The target is a DUF2934 domain-containing protein from Bradyrhizobium.

Target sequence: MDRNEDSRELEREIERATRLASGVTDQTTYQRLIQFIEELRQGLRQRLAARRSRDATRARAHELWEQHGRPVGRDLEFWLQAERELRGDEND

Starting minibinder: MSEEEREEEEALEQLTKSMIRFLKAAKPAVAKSESKEDVKDWRELILGARRRFERLGRLDPELAEQFSETLRVANRRIRELEEEEGR

The two are predicted to dock like this:
Amino acid sequence: MDRNEDSRELEREIERATRLASGVTDQTTYQRLIQFIEELRQGLRQRLAARRSRDATRARAHELWEQHGRPVGRDLEFWLQAERELRGDEND
Amino acid sequence: MSEEEREEEEALEQLTKSMIRFLKAAKPAVAKSESKEDVKDWRELILGARRRFERLGRLDPELAEQFSETLRVANRRIRELEEEEGR
Repeated sequence: MDRNEDSRELEREIERATRLASGVTDQTTYQRLIQFIEELRQGLRQRLAARRSRDATRARAHELWEQHGRPVGRDLEFWLQAERELRGDEND
Repeated sequence: MSEEEREEEEALEQLTKSMIRFLKAAKPAVAKSESKEDVKDWRELILGARRRFERLGRLDPELAEQFSETLRVANRRIRELEEEEGR
């Protein structure tokens, strides 16, 4: 599944659930539907945040790779270092 | 089992319970809806939710039964509303 399509599916489902909530009169059903919508929104926020984090790590790893002379076969090393830097960890 | 694995498992169990509660509330709302469009919207939400639990590998037998029952209610309600239109 394309990760962008997952996010678009969640967006469509949030919109659909929101339309339904506007017409619900039963308080129990309304509360369950509102909770359902919030759970979808949290999932969407998490997917978008994870994408931003992966993009930032990739960009920093590429920068580190260039700074070290573009060596062959050290991609994982630079990725892990980029992850540590963006979390704020120091190299030990 | 590590503490982190236990916490993750508990979170997934709570998500399943929340979904079962949602489906139980959805059935009477669907059954009494007077809007065929709304019932179709409910059906699409229910199908989408089932796909997400399938992808997680968390479609427990109880949850699967709740999905099936709720979809049967939706399909029956659509037929009832269509019959009222063709009267």

Every structure and every binding outcome here comes from a calculation, not a measurement.

Binder R52, on helix 2, rests against target L10 and forms a salt bridge with target E13. What does R52->K do?

Prediction: The mutant binds worse, so the starting design remains the baseline. K52 lies against target E9, L10 and E13, but its salt bridge is now with E9. The binder shifts: its E8 pairs with target R47 and R54, while its M19 and R21 leave target F36 and R32. Lysine keeps the charge, but arginine's longer reach and broad tip may suit E13 better.

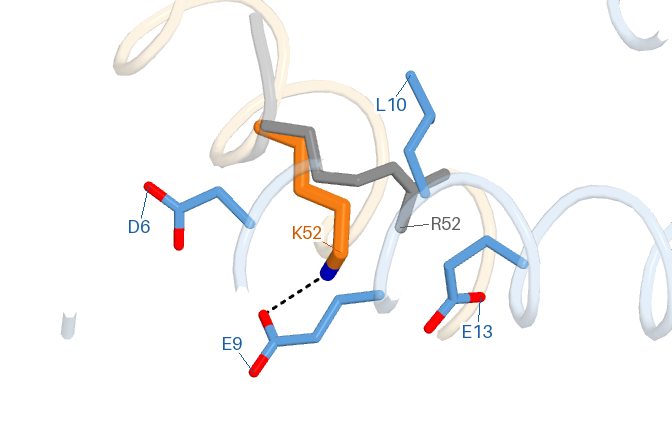
R52->K near target E9, L10 and E13, with the old binder overlaid on the new pose, the old side chain gray, the new one orange and target residues blue. These views use one predicted model apiece and draw its polar contacts as dashes; some don't hold up in repeat predictions, and the text doesn't count them.

On binder helix 1, A25 touches target R32 and makes a backbone hydrogen bond to T29. On helix 2, L45 sits among target E13, R16, A17 and F36, and G48 grazes E9 and E13. How does A25->S + L45->M + G48->A fare?

Prediction: It is strongly disfavored by the calculation, which finds no reliable placement for the binder. The edits add polarity or bulk at close quarters, but their effects cannot be separated.

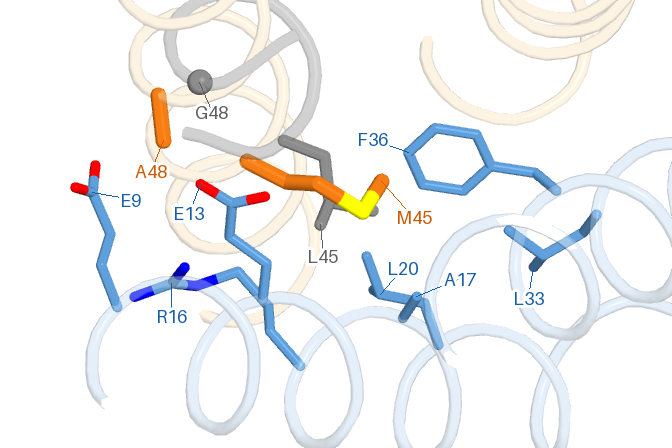
L45->M and G48->A beside target E9, E13, R16, A17 and F36.

Binder W42, on helix 2, covers target L20, T29 and L33. What follows from W42->Y?

Prediction: Affinity is far lower, and the model cannot settle on a bound arrangement. Tyrosine is smaller and carries a polar hydroxyl, so in this design it may cover the largely nonpolar patch less well.

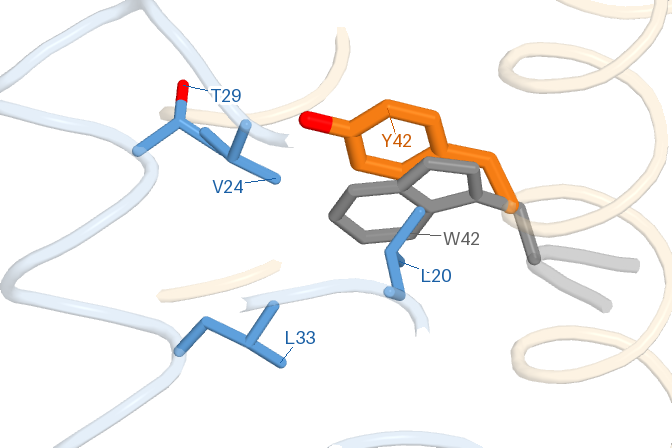
W42->Y beside target L20, V24, T29 and L33.

Binder R6, K40 and Q66 lie on helices 1, 2 and 3, respectively, and have no lasting contact with the target. What is the effect of R6->E + K40->E + Q66->E?

Prediction: The edits are tolerated, scoring about level with the baseline, and are not kept. The glutamates also stay clear of the target, which probably explains why so much added negative charge matters so little.

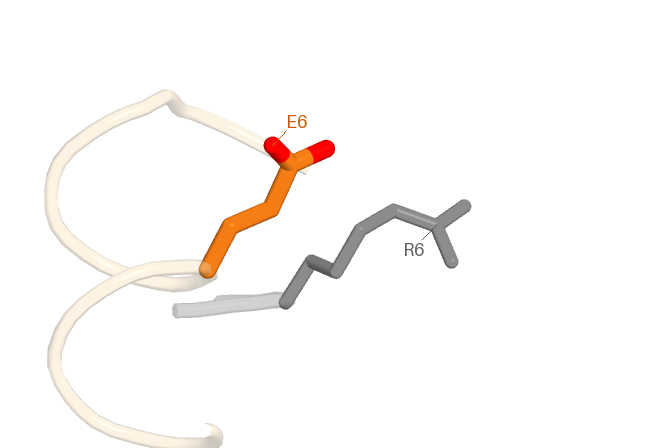
R6->E, with no target residue near enough to draw.

On binder helix 1, L15 brushes target E39 and A29 brushes T29. On helix 2, A49 just reaches target E13 and F36. How does L15->F + A29->V + A49->V compare?

Prediction: This mutant binds much worse. V29 now presses on target T29 and V49 on F36, while F15 only skims F36 and L40. Binder R52 gains a salt bridge with target D6 but also nears the positive R47. Binder D38 loses target L20, and W42 loses T29. The larger side chains together may disturb the fit, though no single edit can be blamed.

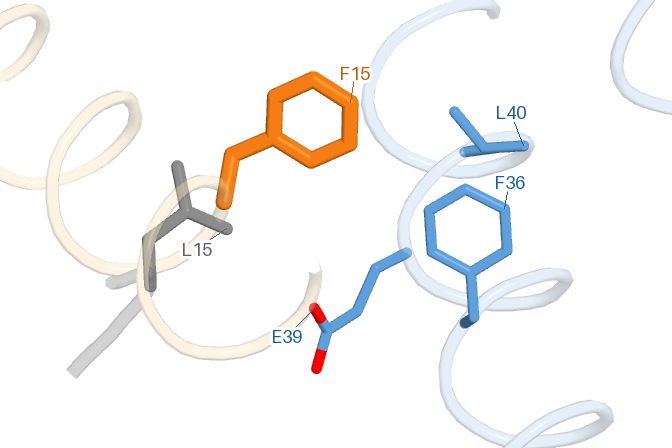
L15->F near target F36, E39 and L40.

Binder P28 on helix 1 and E62 on helix 3 make no consistent target contact, while W42 lies over target L20, T29 and L33. What happens with P28->K + W42->Y + E62->K?

Prediction: The combination is severely damaging and yields no dependable complex. W42->Y alone has the same effect on this baseline, so it could account for the result. The lysines do not compensate.

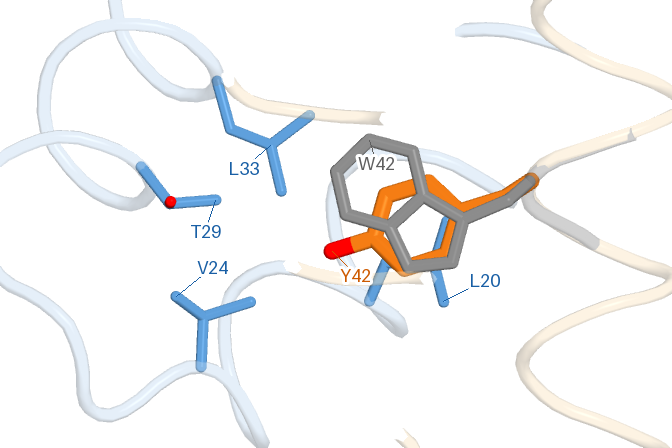
W42->Y near target L20, T29 and L33, with the mutant overlaid on the earlier pose.

Binder A29 makes only glancing contact with target T29. What does A29->L do by itself?

Prediction: The calculation strongly disfavors it and gives no trustworthy pose. A light contact need not mean spare room: leucine probably crowds the target here. That would also fit the poor result of the mutant containing valine at this position.

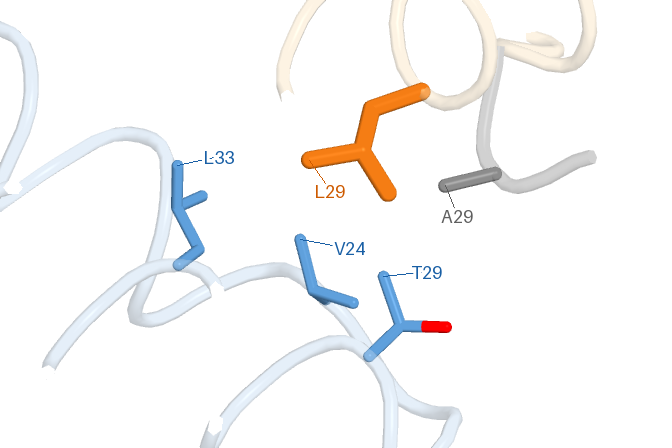
A29->L beside target V24, T29 and L33.

Binder L45 nestles against target A17 and F36 and alongside E13 and R16. How does L45->R change the picture?

Prediction: The mutant binds far worse, with no well-defined bound structure. Although target E13 offers an opposite charge, arginine would bring a long, charged side chain into a partly nonpolar site next to the positive R16.

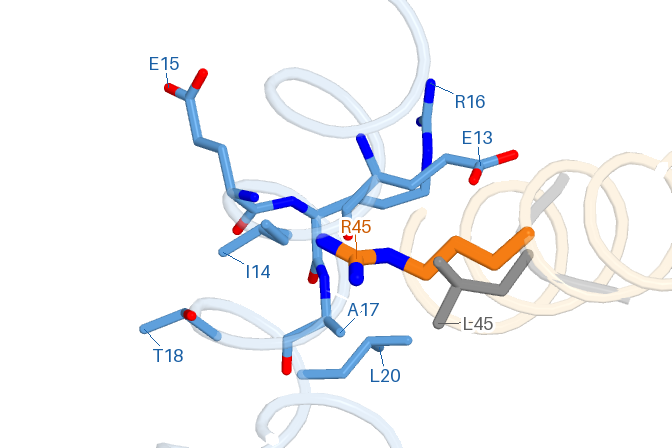
L45->R near target E13, R16, A17 and L20, with the mutant overlaid on the earlier pose.

With the same target neighbors, E13, R16, A17 and F36, what comes of binder L45->S?

Prediction: Affinity is again far lower, and the binder's placement is uncertain. Serine probably leaves the site underfilled. Since a large polar residue and a small one both fare badly, leucine's nonpolar shape seems important. The mutant containing methionine is consistent with a demanding fit, though it has other edits too.

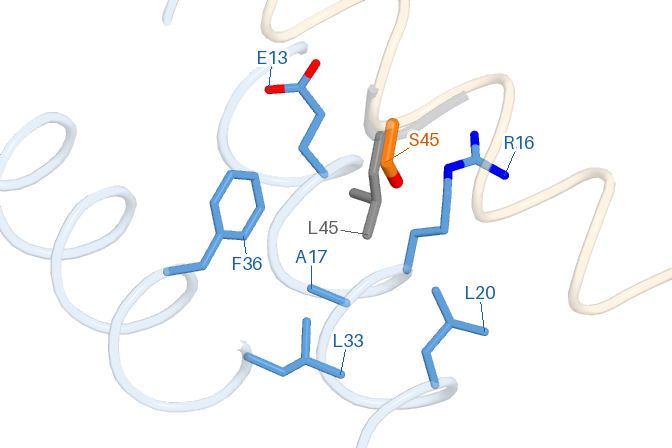
L45->S near target E13, R16, A17 and F36, with the mutant overlaid on the earlier pose.

Along binder helix 2, D41 touches target L20 and forms salt bridges with R16 and R19. Binder R52 touches target L10 and pairs with E13, and R55 pairs with E9. What is the result of D41->L + R52->K + R55->N?

Prediction: The edits are very damaging, leaving no credible model of the complex. Removing the charges at 41 and 55 plausibly undoes the charge matching along this helix. R52->K is already disfavored alone, and the shares of the other edits are unknown.

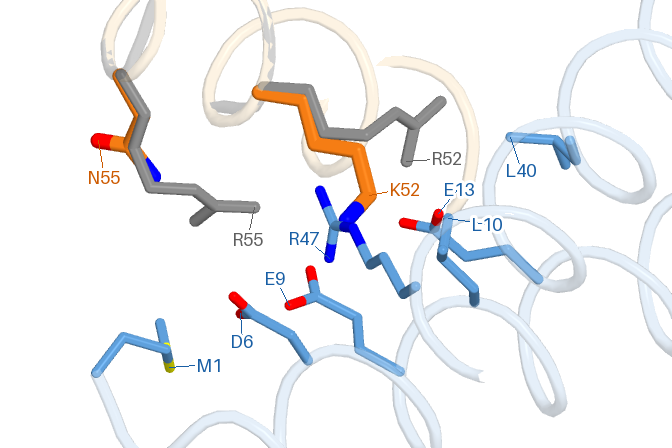
R52->K and R55->N near target D6, E9, L10 and E13, with the mutant overlaid on the earlier pose.

Binder E44, on helix 2, leans against target R16. What difference does E44->W make?

Prediction: Affinity is essentially unchanged, and the baseline stays. W44 spreads across target R12, E13 and R16. These charged side chains probably offer a large ring little nonpolar shelter, so wider contact brings no clear benefit.

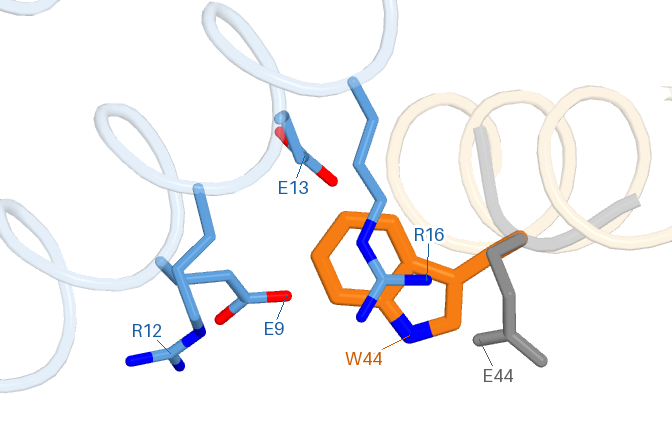
E44->W beside target R12, E13 and R16.

Binder A49 lightly touches target E13 and F36. How does A49->S fare?

Prediction: The mutant binds better and becomes the baseline. S49 forms a hydrogen bond with target E13, and the pose shifts. Binder E4 reaches target R54, while E8 forms a salt bridge with R47 and A11 rests against it. Binder S18 loses its hydrogen bond to target E39, M19 leaves F36, and R21 no longer holds its charge close to R32. Serine plausibly helps by giving E13 a partner with little added bulk, although the rearrangement may also contribute.

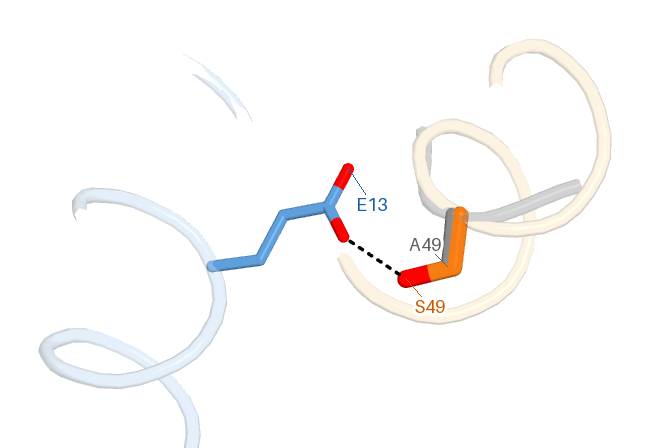
A49->S beside target E13, with the old binder overlaid on the new pose.

On helix 1 of this baseline, L15 contacts target L10, L40 and G43, S18 contacts E39 and L40, and K32 grazes D26. What does L15->M + S18->P + K32->R do?

Prediction: It is heavily disfavored by the calculation. M15 lies against target E39, while P18 and R32 of the binder keep no regular contact. The pose moves, and binder M19 trades target L40 for F36. Proline lacks the backbone NH that a helix uses for hydrogen bonding, which makes S18->P a suspect, but it is not tested alone.

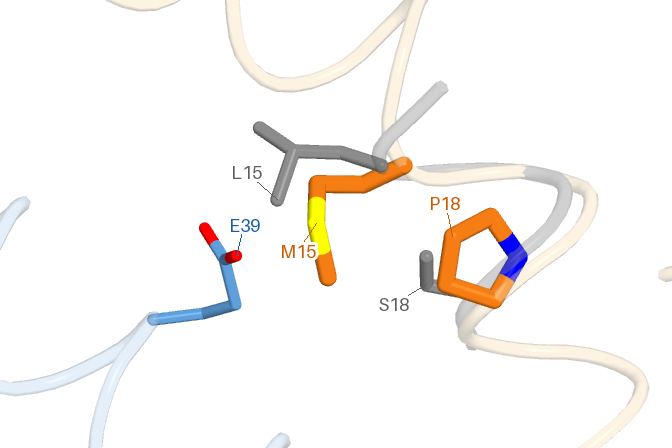
L15->M and S18->P near target E39, with the old binder overlaid on the new pose.

In the same baseline, binder L15 meets target L10, L40 and G43, P28 brushes T29, and W42 covers L20 and L33. What follows from L15->K + P28->K + W42->Y?

Prediction: Affinity is higher, and all three edits join S49 in the new baseline. K15 skims target Q42, K28 has no persistent contact, and Y42 rests on L20. The pose shifts back toward the starting contacts: binder S18 bonds to target E39, M19 meets F36 and R21 nears R32, while the contacts of E4, E8 and A11 with target R54 and R47 are lost.

These contacts do not readily explain the gain, and no edit can claim it alone. Both earlier mutants with Y42 lack S49 and K15, so tyrosine's effect apparently depends on the rest of the binder.

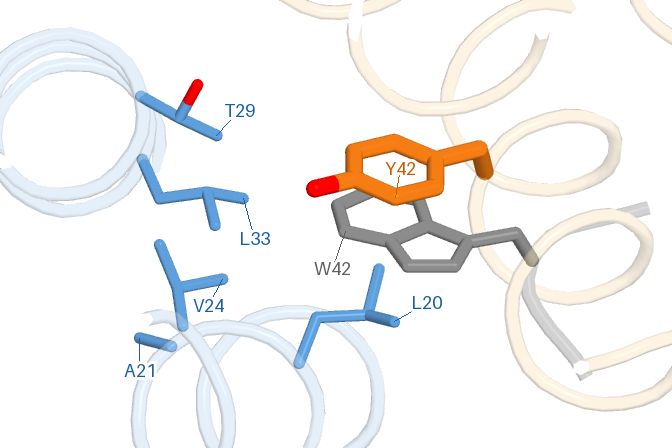
W42->Y beside target L20, V24, T29 and L33.

Binder K15 now just reaches target Q42, Y42 touches L20, and L47 on helix 2 has no stable target contact. How does K15->L + Y42->W + L47->E compare?

Prediction: This mutant binds worse and is set aside. L15 lies against target E39, W42 again covers L20, T29 and L33, and binder E47 stays off the target. Tryptophan's broader contact does not ensure a better result. Leucine may suit the acidic E39 less well than lysine, or E47 may affect the binder's own fold; the causes cannot be separated.

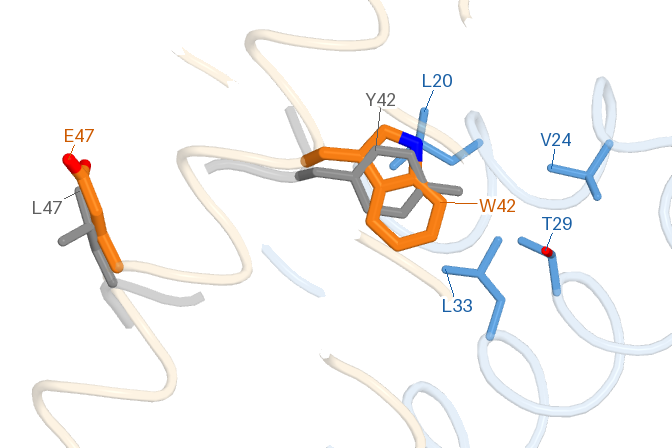
Y42->W and L47->E, with target L20, V24, T29 and L33 drawn.

Binder S18 makes a hydrogen bond with target E39. What is the effect of S18->I?

Prediction: The edit is tolerated, with about the same affinity, and is not adopted. I18 lies against target Q35 and E39, and binder K15 gains a salt bridge with E39. Binder F22 loses contact with target R32, and the charge of R21 moves away from it. The gains and losses may cancel, and the serine's hydrogen bond appears replaceable.

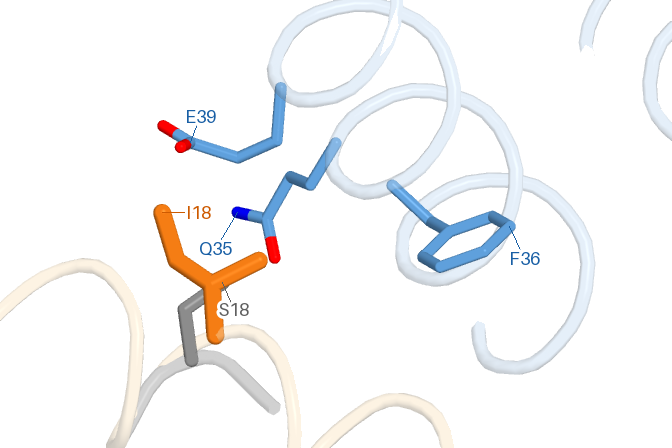
S18->I beside target Q35, F36 and E39.

The best design overall carries L15->K + P28->K + W42->Y + A49->S. It is predicted to bind better than the starting design, with a confidently modelled interface.

Final sequence: MSEEEREEEEALEQKTKSMIRFLKAAKKAVAKSESKEDVKDYRELILGSRRRFERLGRLDPELAEQFSETLRVANRRIRELEEEEGR

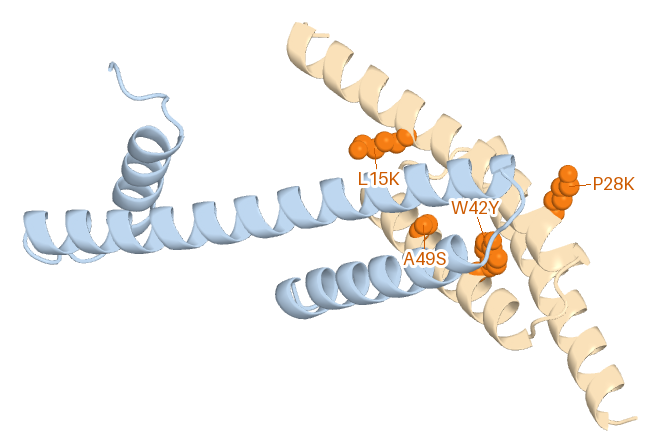
The final complex, with the target pale blue, the binder pale orange and the side chains that differ from the start as orange spheres.

For this target, the predictions favor a nonpolar center bordered by matching charges. Leucine at binder position 45 fits against target A17 and F36, and both arginine and serine are strongly disfavored there. Binder M19 and F22 also meet target F36, with F22 extending to R32 and L33, though neither is varied. An aromatic ring at 42 covers target L20: tryptophan is preferred in the starting design, while tyrosine works in the company of K15, K28 and S49.

Around that center, the final model pairs binder D41 with target R16 and R19, R51 with E9, R52 with E13, and R55 with D6. Of these positions, only 52 is tested alone, and arginine is favored over lysine. Serine at 49, near target E13, is the only single edit predicted to improve binding, although its hydrogen bond is not among the final model's main contacts.

The calculations argue against bulk at binder position 29, against removing the charges at 41 and 55 together, and, less certainly, against proline at 18. They allow isoleucine at 18, tryptophan at 44 and glutamates at 6, 40 and 66, but show no clear gain from them. Edits are best judged in the design that will carry them, since a substitution predicted to be damaging in one can belong to a favored combination in another.